# Designing a minibinder for a Trm112 family protein

The target is a Trm112 family protein from Flavobacteriales.

Target sequence: MQKLMLNKLCCPMDKSELHIEIYKEDETGEVLEGMMTCPDCKRYYPIIYSIPIMTPDDYRQKELEAPMLKRWGLEMDASKPETFQLASSSHVAIEK

Starting binder sequence: QEEYYEIDDDGNFDLDFLFDDDEDVEEFIKKVPKKSRKMIKELDLPEGYELQFSVHLRDENDKSVEFMFRFTKKKSEIFLINQ

The two are predicted to dock like this:
């Protein structure tokens, strides 16, 4: 997914602009892996194989996403198992 | 206001009517089928596994547009859902 495309994505729940963290790019600068989070509803939307996964909660495929979250050092918030929110201590950019 | 589009493996169809001169969105949508099949293959997903996901976009008029994608090893479908 080209980086210019990122500005066109919005939160499926509330249309907010998404916070985007890029984990992997190819040599042309295409985003291969990353994480998007909504500042309002706190839901996460991973970028996997250059595809932003923004599926409604009931149709999300956790078995597809779980290995990628683990690779990125992230965890789903276990206190909110019916939502797709990250654990508050698992944000890579916050470790500083 | 759902519209259905069946896309072959090369993703050949024209989206200019949705995103006036937005070449970046059109290029992205056209590439999704090949990327999705690569994901299914490399993750060794079971035969008949249906990969389904949505992408939500804001158009030039600040309106939300949703594309829904459905893929198996044999079939690619794209649904446009207009807000």

All structures and outcomes here come from computation, not from measurement.

## 1. What happens with V25M and S54D?

The binder's helical Val25 rests against target Met5 and Lys8, while its strand residue Ser54 forms backbone hydrogen bonds with target Met54 and Thr55. The calculation disfavors this variant, leaving the starting design as the incumbent. No reliable bound arrangement emerges, so contacts cannot show which substitution is responsible.

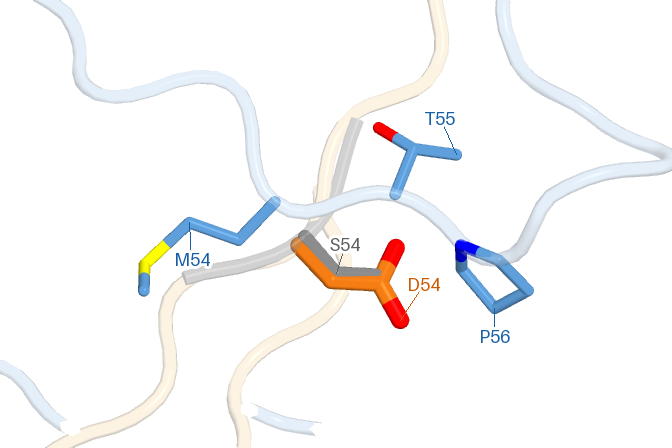
S54D beside target Met54, Thr55 and Pro56, with the old side chain gray, the new one orange and target residues blue. The close-ups each come from a single predicted structure, whose polar contacts are dashed; the text goes by what most predictions agree on, which may be fewer bonds.

## 2. How does F53M fare?

Phe53, on the binder's interface strand, lies against target Ile51 and Ile53. Predicted affinity decreases, and the incumbent stays. Methionine reaches both isoleucines, but its flexible chain probably covers them less well than a broad, rigid ring.

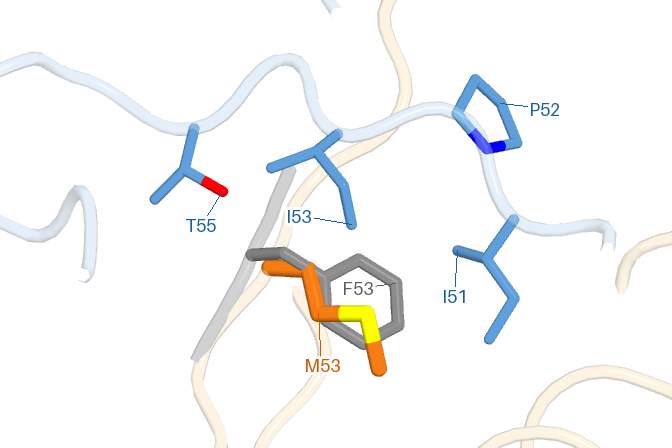
F53M among target Ile51, Pro52, Ile53 and Thr55.

## 3. What do Y49L and H56E do together?

Binder Tyr49, in a loop, touches target Gln61 and hydrogen-bonds to Glu63. Binder His56 pairs its backbone with target Cys10 and contacts Pro12 and Met54. Predicted affinity is essentially unchanged, and neither substitution is kept.

The leucine only grazes target Gln61, while the glutamate keeps the packing but loses the backbone bond. The contacts do not explain why these losses are tolerated.

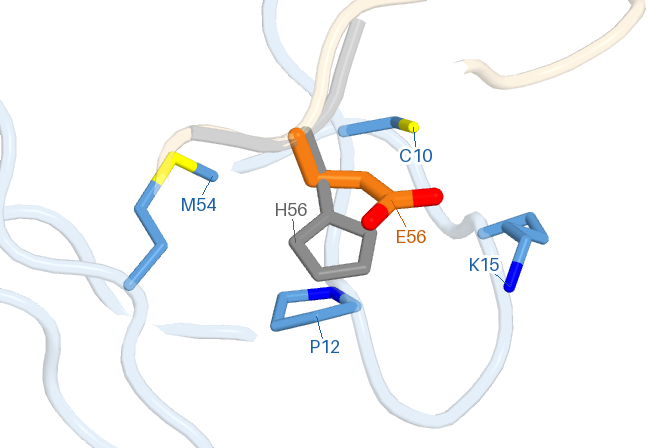
H56E near target Cys10, Pro12, Lys15 and Met54.

## 4. What follows from K31E and K35N?

On the binder's helix, Lys31 has no lasting target contact, whereas Lys35 forms a salt bridge with target Glu30, hydrogen-bonds to Ser50 and touches Ile51. The modelled interface improves, and this variant becomes the incumbent.

Asn35 gives up the salt bridge and sits against target Tyr49 and Ile51, while Glu31 finds no steady partner. A shorter, neutral side chain may suit this largely hydrophobic patch, though either substitution could be responsible.

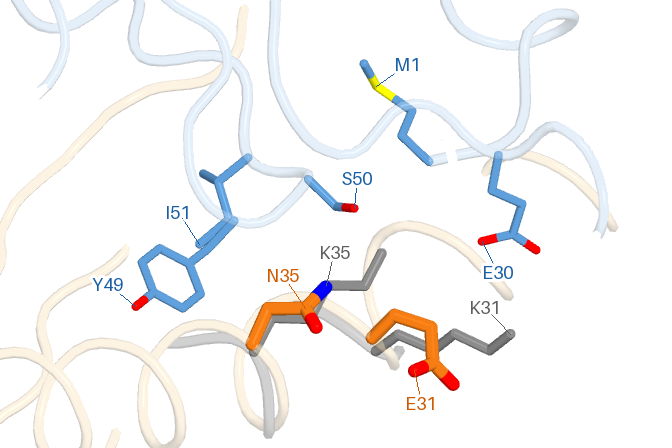
K35N and K31E with target Met1, Glu30, Tyr49, Ser50 and Ile51.

## 5. What is the effect of D22E?

Asp22, early in the binder's helix, forms a salt bridge with target Lys8. Predicted affinity increases, so D22E is carried forward.

Glu22 itself has no stable target contact. Instead, binder Phe19 and Asp21 engage target Lys8, and binder Asp24 hydrogen-bonds to the backbone of target Met5, which binder Val25 no longer touches. The benefit seems indirect, perhaps a resettling of the neighboring residues.

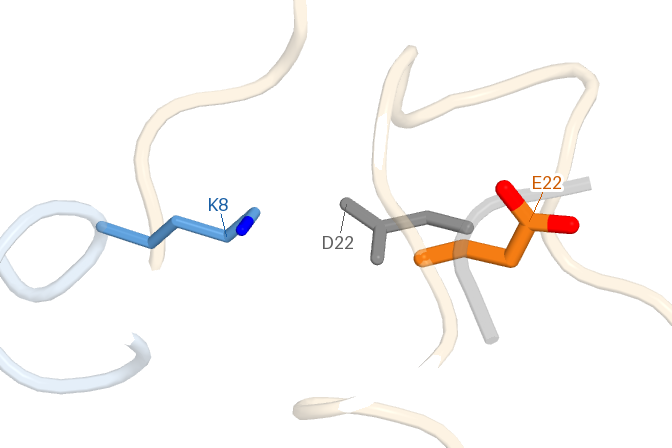
D22E beside target Lys8.

## 6. How does the design respond to Y49K and S54G?

In the incumbent, binder Tyr49 hydrogen-bonds to target Gln61 and Glu63 and leans on Leu64. Binder Ser54 holds target Met54 and Thr55 through its backbone. The modelled interface deteriorates sharply, and both substitutions are dropped.

Lys49 keeps none of the tyrosine's contacts. Gly54 preserves the backbone bonds but may make the strand too flexible. Their separate costs are unknown.

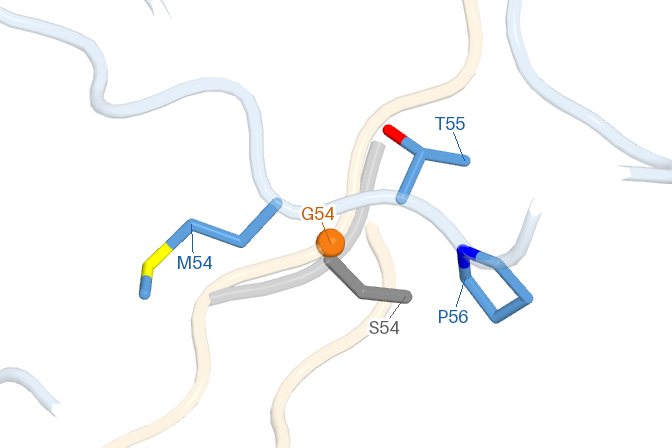
S54G next to target Met54, Thr55 and Pro56.

## 7. What comes of N35Q and S54A?

Binder Asn35 hydrogen-bonds to the backbone of target Tyr49, and binder Ser54 pairs with target Met54. This variant is disfavored by the calculation and set aside.

Gln35 still touches target Tyr49 and Ile51 but lacks the hydrogen bond, possibly because its amide extends too far. Ala54 retains the backbone bonds and touches target Thr55, although losing the hydroxyl could also matter.

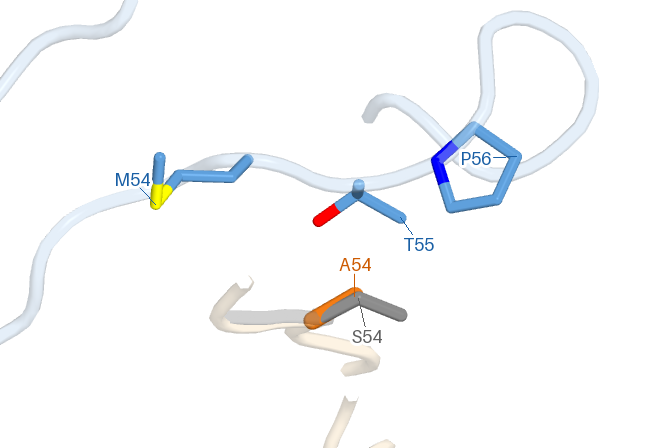
S54A alongside target Met54, Thr55 and Pro56.

## 8. Where do L43F and S54T lead?

Leu43, late in the binder's helix, only brushes target Tyr49 and Leu64, while binder Ser54 bonds to target Met54 and Thr55. The calculation has no clear preference, so the incumbent stands.

Phe43 reaches target Leu64, Pro67 and Met68, and Thr54 adds packing against Thr55 with its backbone bonds intact. Binder Ser64 loses touch with target Lys15, so gains and losses may cancel.

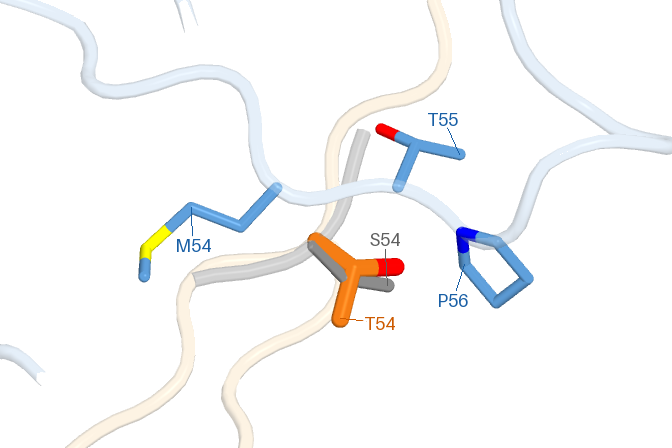
S54T with target Met54, Thr55 and Pro56.

## 9. What changes with D24N and E27Y?

On the binder's helix, Asp24 forms a salt bridge with target Lys8 and hydrogen-bonds to the Met5 backbone. Binder Glu27 hydrogen-bonds to target Gln2 but lies near the like-charged Glu30. Predicted affinity decreases, and the pair is discarded.

Tyr27 contacts target Met1, Gln2 and Met5, yet Asn24 merely rests against target Lys8, which loses its contacts with binder Phe19, Asp21 and Val25. That loosening may outweigh the tyrosine's packing.

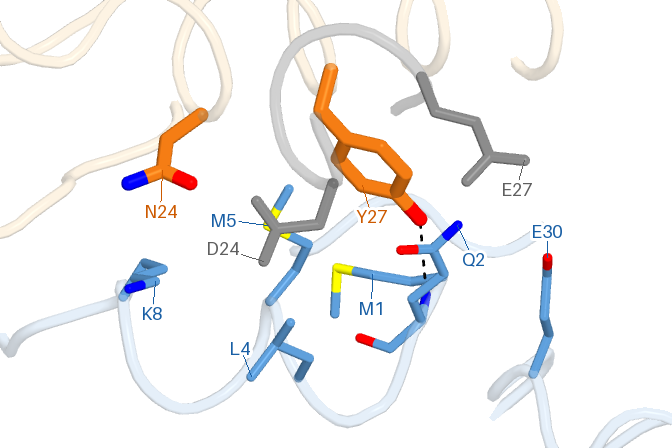
E27Y and D24N near target Met1, Gln2, Met5, Lys8 and Glu30.

## 10. How do H56V and R58Y affect the interface?

His56 and Arg58, on the binder's strand, pair their backbones with target Cys10 and Lys8, respectively. The histidine also touches target Pro12 and Met54, and the arginine hydrogen-bonds to the Lys15 backbone. The calculation strongly disfavors the variant, and the incumbent remains.

The binder can no longer be placed with confidence. The original side chains may support the backbone pairing, but since position 56 accepts glutamate in variant 3, suspicion falls somewhat more on R58Y.

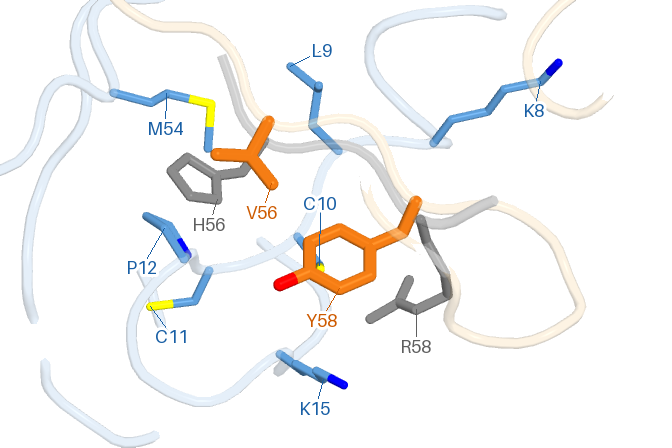
R58Y and H56V among target Lys8, Cys10, Pro12, Lys15 and Met54.

## 11. What about L57Q and S64L?

Binder Leu57 nestles against target Met5, Lys8 and Leu9, while Ser64, on the next binder strand, touches target Lys15. Predicted affinity decreases steeply, so neither substitution survives.

There is no dependable model of the new contacts. A polar amide in the leucine's greasy site is a plausible cause, but S64L may contribute.

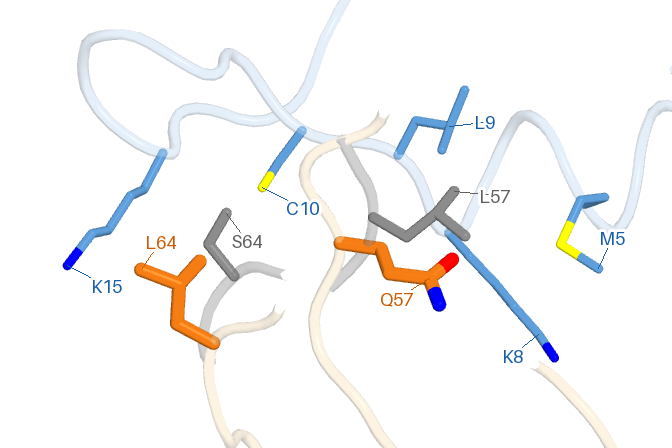
L57Q and S64L with target Met5, Lys8, Leu9, Cys10 and Lys15.

## 12. What does D24N do alongside L43I?

Binder Asp24 engages target Met5 and Lys8, and binder Leu43 skims target Tyr49 and Leu64. The modelled interface deteriorates, leaving the incumbent in place.

Ile43 contacts target Leu64, and Asn24 touches only Leu4. Binder Asp21 gains a salt bridge to target Lys8, but binder Glu27 loses its bond to target Gln2. Both Asn24 variants suggest, without isolating it, that asparagine surrenders aspartate's interactions for little return.

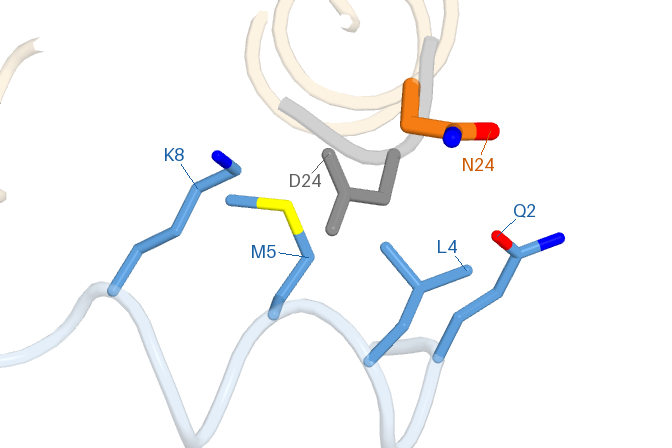
D24N facing target Gln2, Leu4, Met5 and Lys8.

## 13. How do D24L and Q52I compare with the incumbent?

Binder Asp24 again starts out bonded to target Met5 and Lys8. Gln52, on the binder's strand, touches target Tyr59 and makes a backbone hydrogen bond to Gln61. The variant is favored by the calculation and becomes the incumbent.

Leu24 lies against target Gln2, Leu4 and Met5, while binder Asp21 takes over the salt bridge to target Lys8. Ile52 keeps the glutamine's partners and adds packing and a backbone bond to target Thr55. Leucine probably suits the nonpolar patch, and beta-branched isoleucine the strand, but the credit cannot be divided.

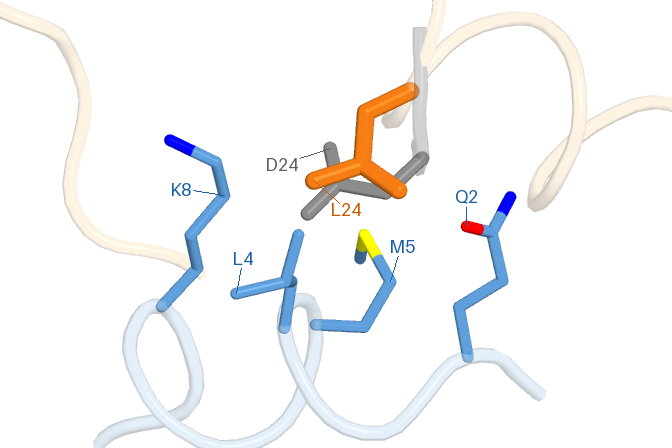
D24L facing target Gln2, Leu4, Met5 and Lys8.

## 14. What results from Y49T and F53V?

Binder Tyr49 spans target Gln61, Glu63 and Leu64, and binder Phe53 covers target Ile51 and Ile53. Predicted affinity decreases, so both rings stay.

Thr49 scarcely reaches target Gln61, while Val53 still meets both isoleucines. Binder Val32 loses contact with target Ile51, and binder Ile52 its bond to target Gln61. The smaller side chains may leave this region underfilled.

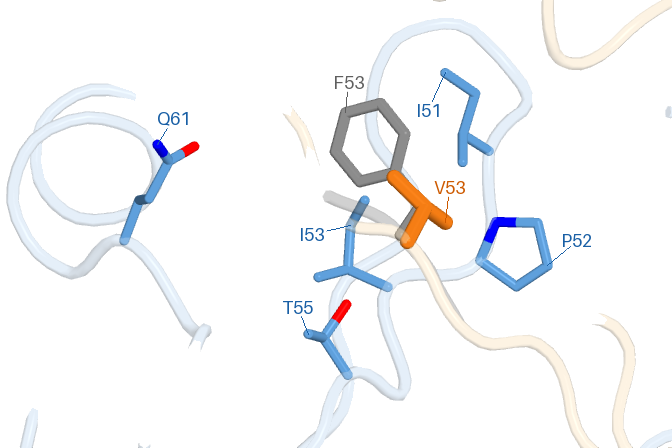
F53V near target Ile51, Pro52, Ile53, Thr55 and Gln61.

## 15. How does the calculation treat F17R and F53L?

Phe17, in a binder loop, has no persistent target contact, whereas binder Phe53 sits on target Ile51 and Ile53. The modelled interface deteriorates greatly, and the incumbent is retained.

Leu53 reaches only target Ile51, and binder Val32 and Ile52 suffer the same losses as in variant 14, again suggesting a need for the ring. Arg17 gains no steady partner, but might disturb the binder's own fold.

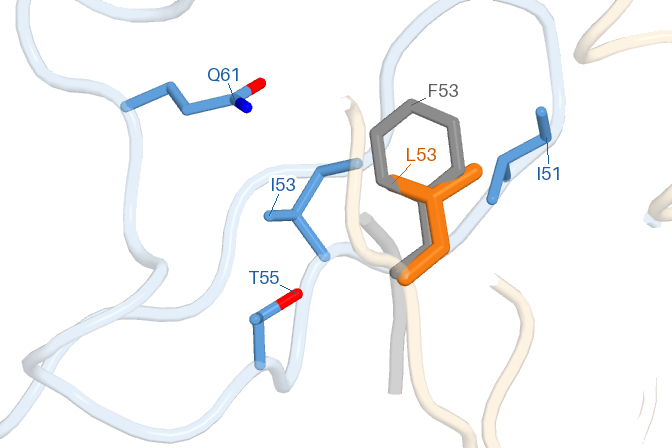
F53L beside target Ile51, Ile53, Thr55 and Gln61.

## 16. What happens when E50V accompanies S54G?

Binder Glu50, in a loop, bonds through its backbone to target Gln61. Binder Ser54 does likewise with target Met54 and Thr55, and now also rests against Thr55. The calculation disfavors the variant, which is not adopted.

These backbone bonds all persist, but Gly54 loses the packing. New contacts from binder Leu51 and Met68 evidently do not compensate. A looser strand would fit both glycine variants, though neither isolates S54G.

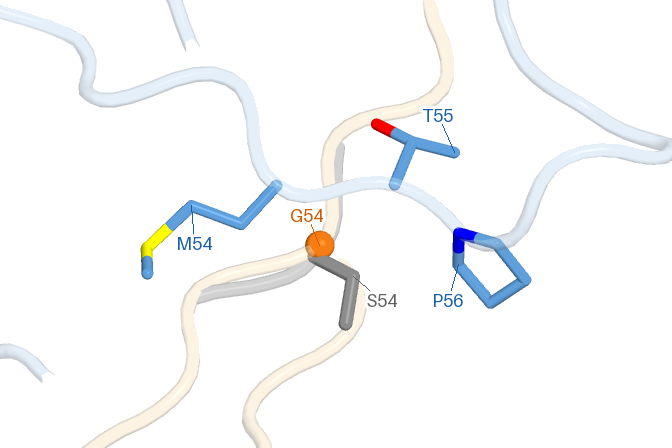
S54G by target Met54, Thr55 and Pro56.

## Which design comes out ahead?

Variant 13 is the overall best, carrying D22E, D24L, K31E, K35N and Q52I. The calculation favors it over the starting design by a large margin.

Final binder sequence: QEEYYEIDDDGNFDLDFLFDDEELVEEFIKEVPKNSRKMIKELDLPEGYELIFSVHLRDENDKSVEFMFRFTKKKSEIFLINQ

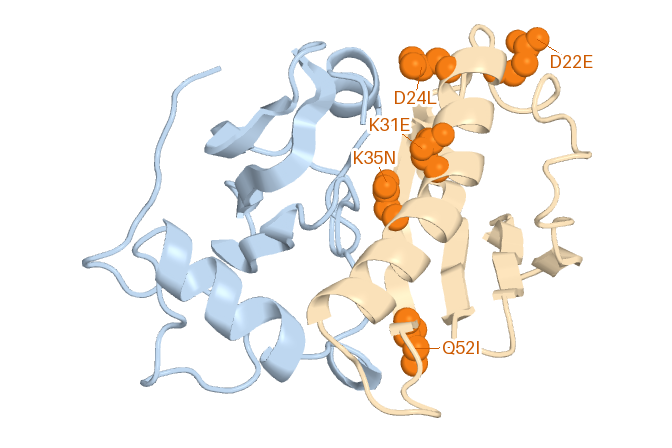
The final complex, with the target pale blue, the binder pale orange and side chains that differ from the start as orange spheres.

## What does this target want from a binder?

The predictions favor a binder strand whose backbone, at positions 52, 54, 56 and 58, hydrogen-bonds to target Gln61, Thr55, Met54, Cys10 and Lys8. The clearest side-chain preference along it is Phe53, over target Ile51 and Ile53. Paired substitutions also point to binder Ile52, serine or threonine at 54, hydrophobic Leu57, and Arg58.

On the binder's helix, the favored design sets nonpolar Leu24 and Phe28 against the target's N-terminal residues, and compact, neutral Asn35 against target Tyr49 and Ile51. Glutamate is preferred to aspartate at binder position 22, while Asp21 supplies the negative charge for target Lys8. Binder Tyr49 covers target Gln61, Glu63 and Leu64, though leucine is tolerated there in one pairing.

The predictions argue against replacing the binder's Phe53 ring with a smaller or more flexible side chain. Less certainly, because these substitutions come in pairs, they also disfavor asparagine at 24, lysine or threonine at 49, glycine, alanine or aspartate at 54, glutamine at 57 and tyrosine at 58.